Engineer: The target is a Roadblock/LAMTOR2 domain-containing protein from Zetaproteobacteria.

Target sequence: MQQNTSIKLDIRLRSILEETCQQYGLRSLLLADHDGLPVCHAGEISHAGMAAIAPELIRVGNHAARLGEYDSITCIALILEDSHLMVLRDVEINGTPYVLALDTTSVPPRIKQVLNTLRDRIAEAMNAYS

Starting binder: MQKELAMEFLREMLFEDGDPNVVIVVLYEKGNALAIIVRKSEDKFRISRFPASEGDITSLAEVIPPKDESEAEEVLEEIEKEIDKLLEKRKS

A model of the two together, with the target as the first chain:
Amino acid sequence: MQQNTSIKLDIRLRSILEETCQQYGLRSLLLADHDGLPVCHAGEISHAGMAAIAPELIRVGNHAARLGEYDSITCIALILEDSHLMVLRDVEINGTPYVLALDTTSVPPRIKQVLNTLRDRIAEAMNAYS
Amino acid sequence: MQKELAMEFLREMLFEDGDPNVVIVVLYEKGNALAIIVRKSEDKFRISRFPASEGDITSLAEVIPPKDESEAEEVLEEIEKEIDKLLEKRKS
């Protein structure tokens, strides 16, 4: 099979995630699809189990926000017994939902900007190969 | 501990200028989970326990948005006190 756009995209996505982990000292980053299946990851610790349930957690969080008369959530922070912070955020790229999962042991400065920039870089890469 | 990490996260997420935020923080402790919904709106912070029933969604902390870092620390201390109250109820 001829090399295709998905191989080049996977390489670029991995580079984006690895650069972000290194820049902000994150333990790992995971991009997952709407079923929770890993698309790409970087870092030392796999998020496979959390990726599988992240879409369900986000749906529950948005439901809870609407019950409290809020519009939607910004993100979900899971603070685990081993003192890992996992931040989950849904992103939509070209009409397709994905989940970003960030794992770290300390809160990076300007974490909202980190997540927004990461979303934008991922979207740019996906648009370049569509 | 988990509380300190939660407070660091809230500081980073809630004190950006101009934007409303709805953040759900889930703290896991000794096999239990405490989920907290924090919203910055209407010049106030609100903390609600999740999952909420009709009678349980209340504003647990109402503070005026801070003008500087000194007042931001005071707001964070008030939020921390509310979290301590929630955690204390689980320890009885």
């Amino acid at each position: 099979m001829q090399q295709n756009t998905s191989i080049k995209l996977d390489i670029r996505l991995r580079s984006i995630l690895e650069e972000t982990c290194q820049q902000y000292g994150l333990r790992s980053l995971l991009l997952a699809d709407h079923d929770g299946l890993p698309v790409c990851h970087a870092g030392e610790i796999s998020h496979a189990g959390m990726a599988a349930i992240a879409p369900e957690l986000i749906r529950v969080g948005n439901h809870a926000a609407r019950l409290g008369e809020y519009d939607s959530i910004t993100c979900i922070a899971l603070i685990l017994e081993d003192s890992h912070l996992m931040v989950l955020r849904d992103v939509e790229i070209n009409g397709t939902p994905y989940v970003l999962a960030l794992d770290t042991t300390s809160v990076p400065p300007r974490i909202k900007q980190v997540l927004n920039t990461l979303r934008d870089r991922i979207a740019e890469a996906m648009n370049a190969y569509s | 501990m988990q509380k300190e990490l939660a407070m660091e996260f809230l500081r980073e997420m809630l004190f950006e200028d101009g934007d409303p935020n709805v953040v759900i923080v889930v703290l896991y402790e000794k096999g239990n989970a405490l989920a907290i919904i924090v919203r910055k709106s209407e010049d106030k912070f609100r903390i609600s326990r999740f999952p909420a029933s009709e009678g349980d969604i209340t504003s647990l902390a109402e503070v005026i948005p801070p003008k500087d870092e000194s007042e931001a620390e005071e707001v964070l201390e008030e939020i921390e006190k509310e979290i301590d109250k929630l955690l204390e109820k689980r320890k009885s």

Analyst: Every structure and change in binding here is computed, not measured.

Engineer: In the binder's first helix, Glu8 touches target Val107, and Met13 meets target Thr74, Cys75, Ile111 and Lys112. Tyr28, on its first strand, contacts target Ile79 and Leu80. Does E8I/M13E/Y28I hurt binding?

Analyst: Yes, predicted binding falls sharply, and no reliable pose emerges. Putting charge into position 13's largely nonpolar surroundings may contribute, though the replacements aren't separated.

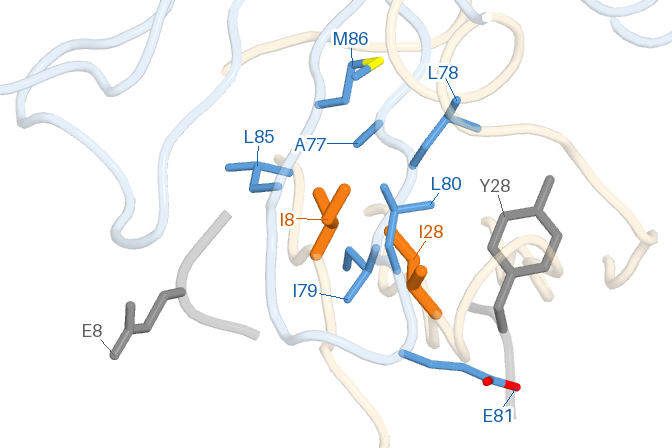
E8I and Y28I laid onto the earlier pose near target Ile79, Leu80 and Leu85, with old side chains gray, new ones orange and target residues blue. Dashes in these pictures mark polar contacts in a single prediction; the description keeps to bonds found in a majority of the models.

Engineer: Binder Ile37, on the second strand, only grazes target Ala64. Would dropping I37M mean missing a better binder?

Analyst: Yes, it is predicted to bind better and becomes the best design so far. Methionine rests against target Ala64 and Tyr70, probably thanks to its longer, flexible chain. Binder Arg39 also gains a salt bridge with target Glu69.

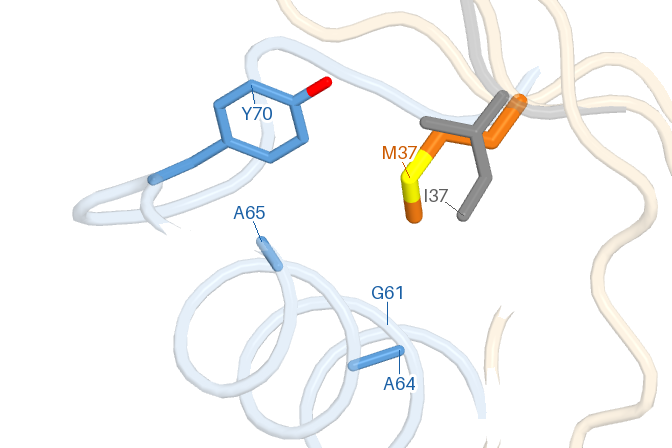
I37M beside target Ala64 and Tyr70.

Engineer: On the first strand, binder Asn21 hydrogen-bonds to target Thr74 and Lys112, while Val26 pairs with target Ala77 and Ile79 and touches Leu78. Does N21E/V26I strengthen the hold?

Analyst: Yes, predicted binding strengthens, and both carry forward. Glutamate forms a salt bridge with target Lys112, and the larger isoleucine also reaches target Ile76. Either could explain the gain.

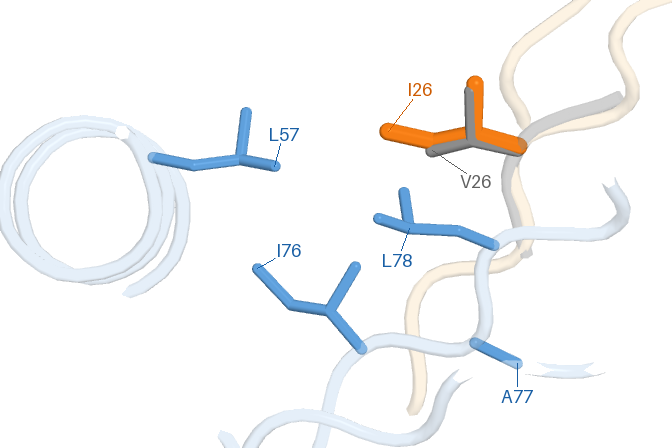
V26I near target Ile76 and Leu78.

Engineer: Binder Gln2 touches target Ile79 and hydrogen-bonds to Glu81's backbone. Binder Asn32 has no lasting contact, and Ser41 skims target Tyr70. Does Q2Y/N32D/S41I hurt?

Analyst: Yes, modelled binding weakens. Tyrosine lies against target Ile79 and Glu81 without that hydrogen bond, a loss that may outweigh the new isoleucine's contact with target Tyr70.

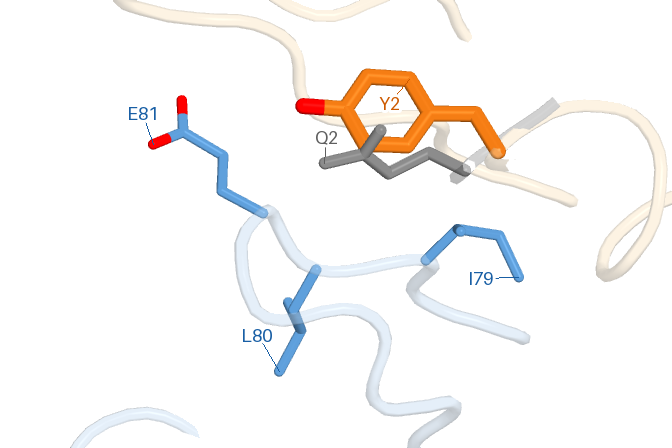
Q2Y beside target Ile79 and Glu81.

Engineer: Binder Glu21 has that salt bridge, Leu27 touches target Ile79, and Met37 touches target Ala64. I'm tempted to drop E21G/L27S/M37N. Would I miss a better binder?

Analyst: No, predicted binding declines. Glycine and serine make backbone hydrogen bonds, but the salt bridge and both nonpolar contacts disappear. Backbone pairing apparently can't make up for those side chains.

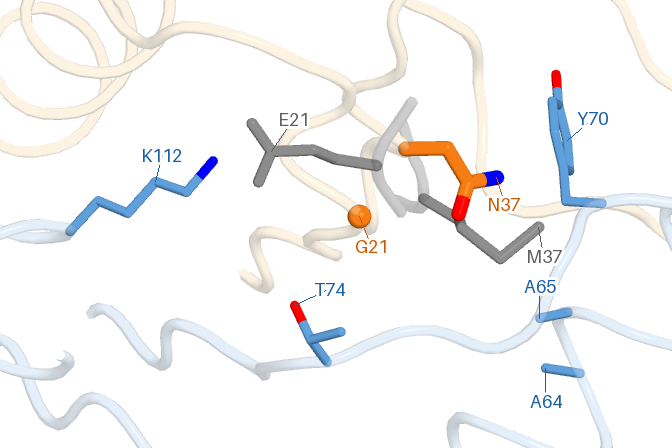
E21G and M37N with target Ala64, Tyr70, Thr74 and Lys112.

Engineer: Binder Leu5 meets target Ile79 and Leu85. Phe50, on the third strand, covers target Val60, Gly61 and Ala64, and loop residue Gly55 brushes target Leu67. Does L5I/F50L/G55L tighten binding?

Analyst: No, it is expected to weaken. Position 5 trades target Leu85 for Ser83, and position 50 nearly leaves the target's helix. Binder Leu55 reaches target Val60 and Ala64, but seemingly doesn't substitute for the ring.

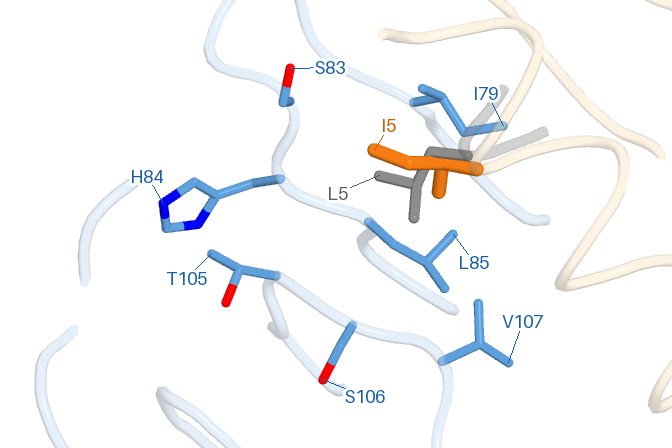
L5I near target Ile79, Ser83 and Leu85.

Engineer: Binder Met13 still lies against target Thr74, Cys75, Ile111 and Lys112, with Gly55 near target Leu67. Is M13D/G55L harmful?

Analyst: Yes, predicted binding drops. Aspartate forms a salt bridge with target Lys112 but gives up methionine's packing, probably a poor trade. The leucine finds no stable contact.

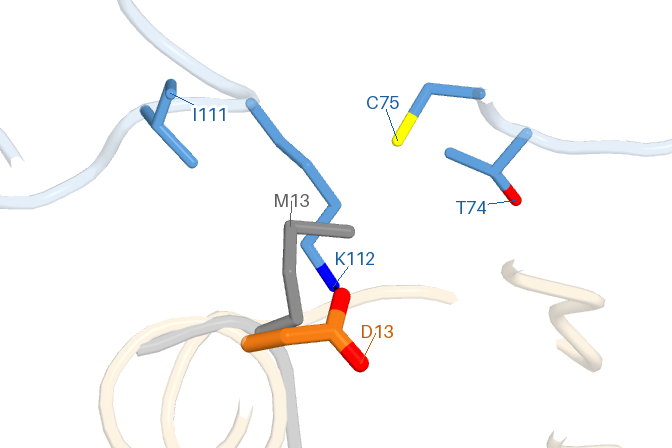
M13D with target Cys75, Ile111 and Lys112.

Engineer: E8T/M13L/I26R/E29A alters that methionine, binder Glu8 on target Val107, Ile26 on target Ile76 and Leu78, and Glu29, which grazes target Glu81. Would skipping it cost me a better binder?

Analyst: No, computed binding is weaker. Leucine retains only target Lys112, and arginine loses target Ile76 while bringing charge to a greasy surface. Positions 8 and 29 keep similar contacts, so I suspect the other two.

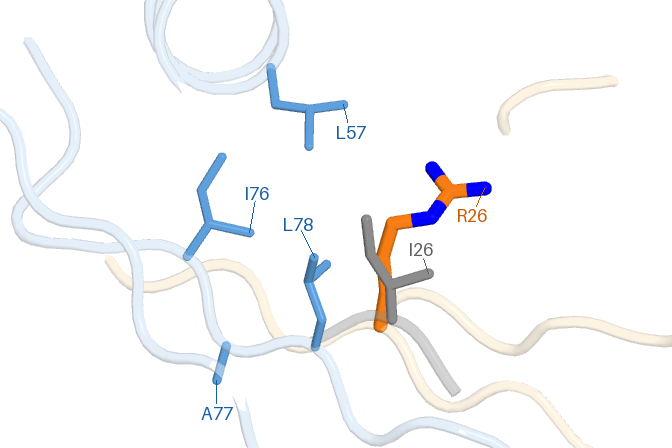
I26R near target Ile76 and Leu78.

Engineer: Binder Val22 nestles against target Ala65, Tyr70 and Ile73 and pairs with Thr74. Does V22T strengthen binding?

Analyst: No, the prediction is weaker binding. Threonine keeps the backbone bonds and target Ile73 but loses Ala65 and Tyr70. The two side chains have similar shapes, so the hydroxyl likely suits this nonpolar spot poorly.

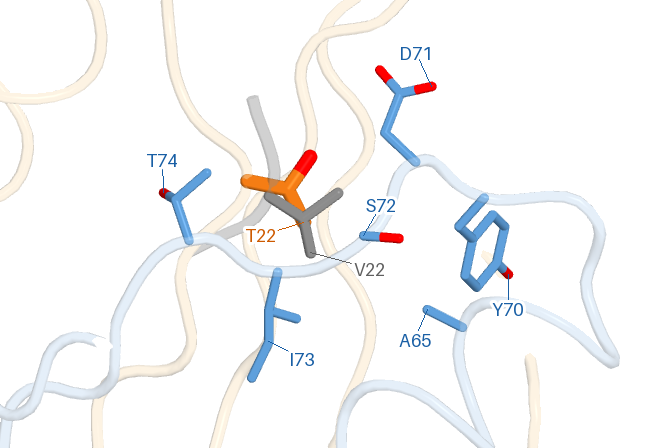
V22T among target Ala65, Tyr70 and Ile73.

Engineer: Binder Ala6 touches target Ile79, Phe9 sits among target Cys75, Ala77, Leu85 and Ile111, and Gly55 skims target Leu67. Does A6F/F9Y/G55A hurt?

Analyst: Yes, predicted binding suffers heavily. Tyrosine loses target Cys75 and Ile111, the new phenylalanine still touches only Ile79, and the alanine makes no lasting contact. A buried hydroxyl or crowding from the added ring could be responsible.

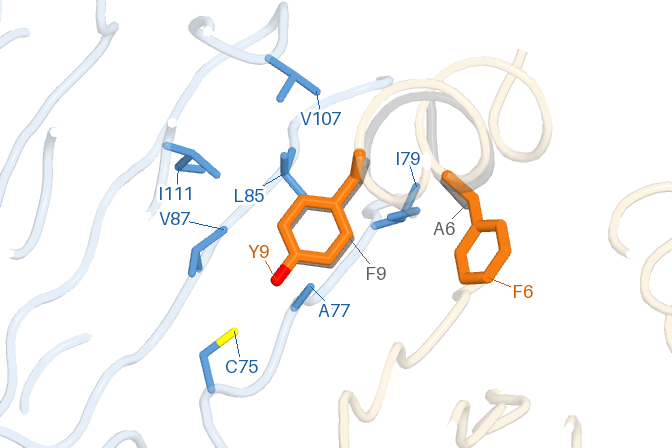
F9Y and A6F near target Ala77, Ile79, Leu85 and Ile111.

Engineer: Binder Glu16, in a loop, grazes target Arg110 and Lys112. Binder Ile24 contacts target Gly61, Ile73 and Ile76 and pairs with Cys75 and Ala77. Would I miss anything by dropping E16D/I24S?

Analyst: No, modelled binding is far worse, and the pose shifts. Aspartate touches target Lys112, but serine loses isoleucine's packing and strand pairing, suggesting that position 24 anchors the strand.

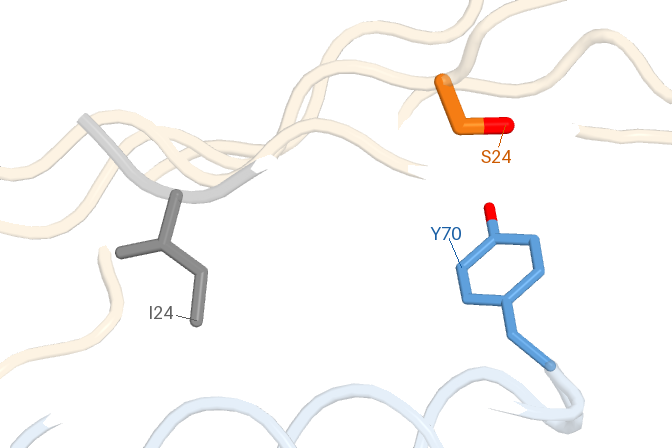
I24S near target Tyr70, with the old binder laid onto the new pose.

Engineer: M13Y/L27M/Y28I replaces binder Met13 beside target Cys75, Ile111 and Lys112, Leu27 on target Ile79, and Tyr28, which touches target Met50 and Leu80 and pairs with Ile79. Does it strengthen the hold?

Analyst: Yes, predicted binding improves, making this the best design so far. Tyrosine keeps those three neighbors and hydrogen-bonds to target Arg89, plausibly the main gain, although it isn't isolated. Methionine keeps target Ile79, while isoleucine retains only the backbone pairing.

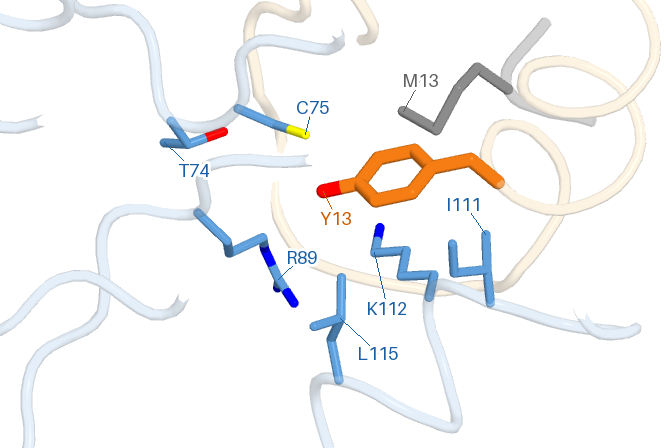
M13Y with target Cys75, Arg89, Ile111 and Lys112.

Engineer: Binder Ile24 now rests on target Ile73, while Glu29 and Ser48 hardly reach target Glu81 and Tyr70, respectively. Does I24L/E29S/S48L hurt?

Analyst: Yes, binding is predicted to weaken. Binder Leu24 stays paired and trades target Ile73 for Ile76, and the other two add no contact. Binder Tyr13 loses its packing against target Arg89, but the cause of the decline is unclear.

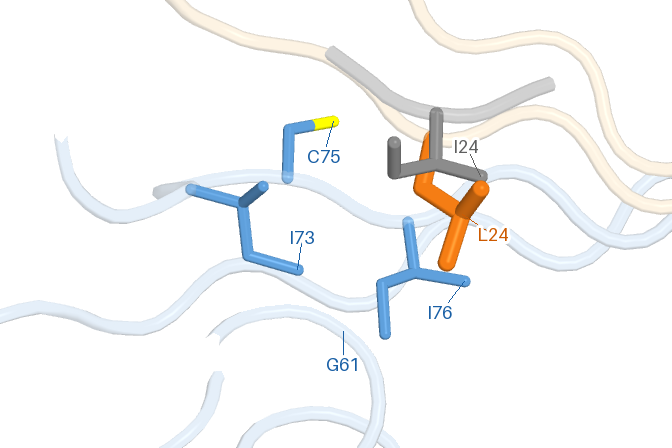
I24L near target Ile73 and Ile76.

Engineer: Binder Glu12 contacts target Val107, Pro109 and the backbone of Arg110 and Ile111. Binder Glu16 forms a salt bridge with target Arg110, and Lys30's backbone bonds to target Glu81. Would dropping E12S/E16W/K30Y forfeit a better binder?

Analyst: No, predicted binding is about the same, so it isn't kept. Serine hydrogen-bonds along the target's loop, tryptophan leans on Arg110, and tyrosine preserves the backbone bond. New salt bridges from binder Asp17 and Asp19 to target Lys112 may offset the lost one.

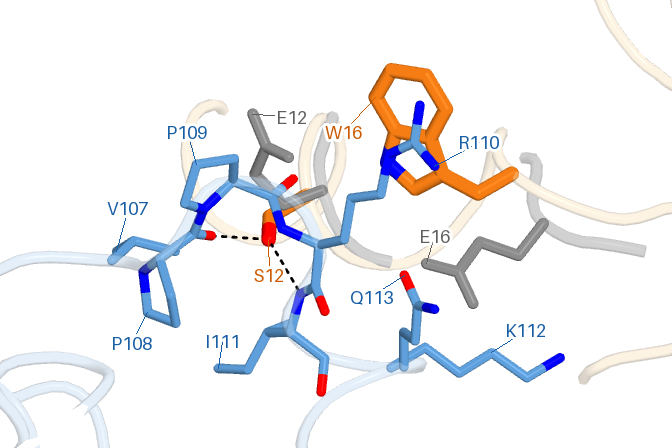
E12S and E16W along target Val107 through Gln113.

Engineer: Binder Glu16 touches target Arg110, Lys112 and Gln113, Ile24 touches target Ile73, Val25 skims target Ala77 and Ile79, and Met37 meets target Tyr70. Does E16I/I24L/V25A/M37A strengthen binding?

Analyst: No, computed binding is much weaker. Position 16 loses its contacts, while the others keep theirs and leucine adds target Ile76. The two alanines might also loosen the binder's own sheet.

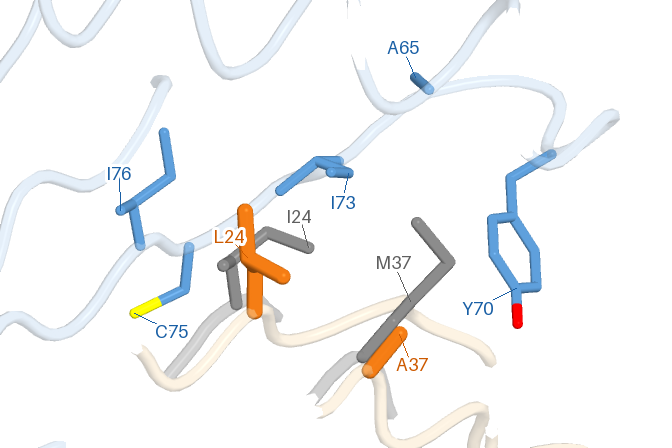
I24L and M37A near target Tyr70, Ile73 and Ile76.

Engineer: Binder Ile24 pairs through its backbone with target Cys75 and Ala77. Does I24P hurt?

Analyst: Yes, severely, in the prediction. Proline touches target Ile73 and Ile76, but the bond to Cys75 disappears. Proline has no amide hydrogen to donate, which likely disrupts the shared sheet.

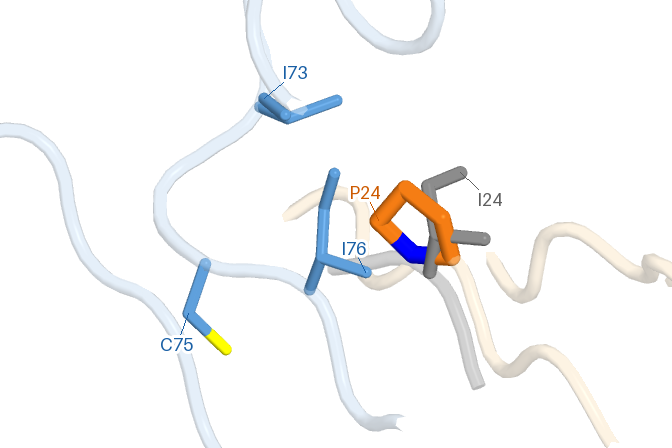
I24P beside target Ile73, Cys75 and Ile76.

Engineer: Binder Ile24 rests on target Ile73, Met37 and Arg39 both touch target Tyr70, and the binder's Glu69, in its second helix, has no regular target contact. Would dropping I24L/M37I/R39E/E69A mean missing a better binder?

Analyst: Yes, keep it; predicted binding improves. Leucine stays paired and moves to target Ile76, positions 37 and 39 keep target Tyr70, and binder Asp17 gains a salt bridge with target Lys112. These contacts don't clearly explain the gain, and I24L also appears in weaker variants.

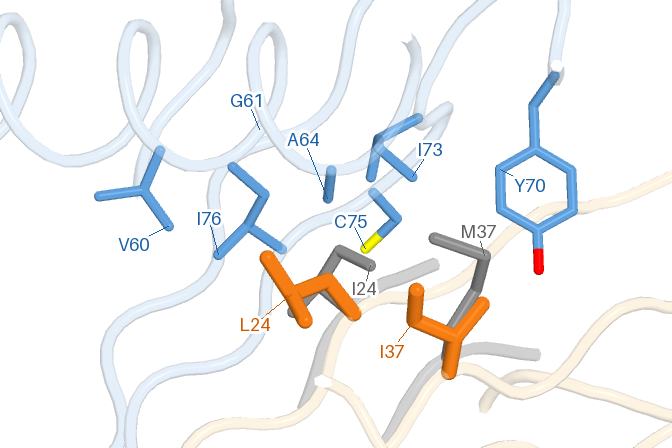
I24L and M37I near target Tyr70, Ile73 and Ile76.

Engineer: Which design is best overall?

Analyst: That last variant, predicted to bind far better than the start. It carries M13Y/N21E/I24L/V26I/L27M/Y28I/R39E/E69A, with position 37 back to isoleucine.

Final binder: MQKELAMEFLREYLFEDGDPEVVLVIMIEKGNALAIIVEKSEDKFRISRFPASEGDITSLAEVIPPKDASEAEEVLEEIEKEIDKLLEKRKS

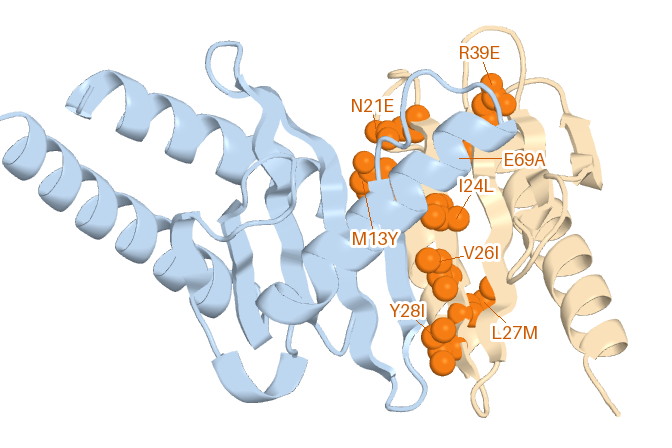
The final complex, with the target pale blue, the binder pale orange and side chains differing from the start as orange spheres.

Engineer: What does this target want from a binder?

Analyst: The predictions favor a strand paired with target Thr74 through Ile79, with nonpolar side chains at binder positions 22, 24, 26 and 27. On the binder's first helix, they favor Leu5 and Phe9 against the target's nonpolar sheet, and Tyr13 reaching target Arg89. They also favor acidic residues at binder positions 17 and 21 near target Lys112, Phe50 on the target's helix, and methionine or isoleucine at 37 beside target Tyr70.

The clearest things to avoid are proline at binder position 24 and threonine at 22. From variants with several replacements, the predictions also argue less directly against serine at 24, acids at 13, arginine at 26, tyrosine at 9 and leucine at 50.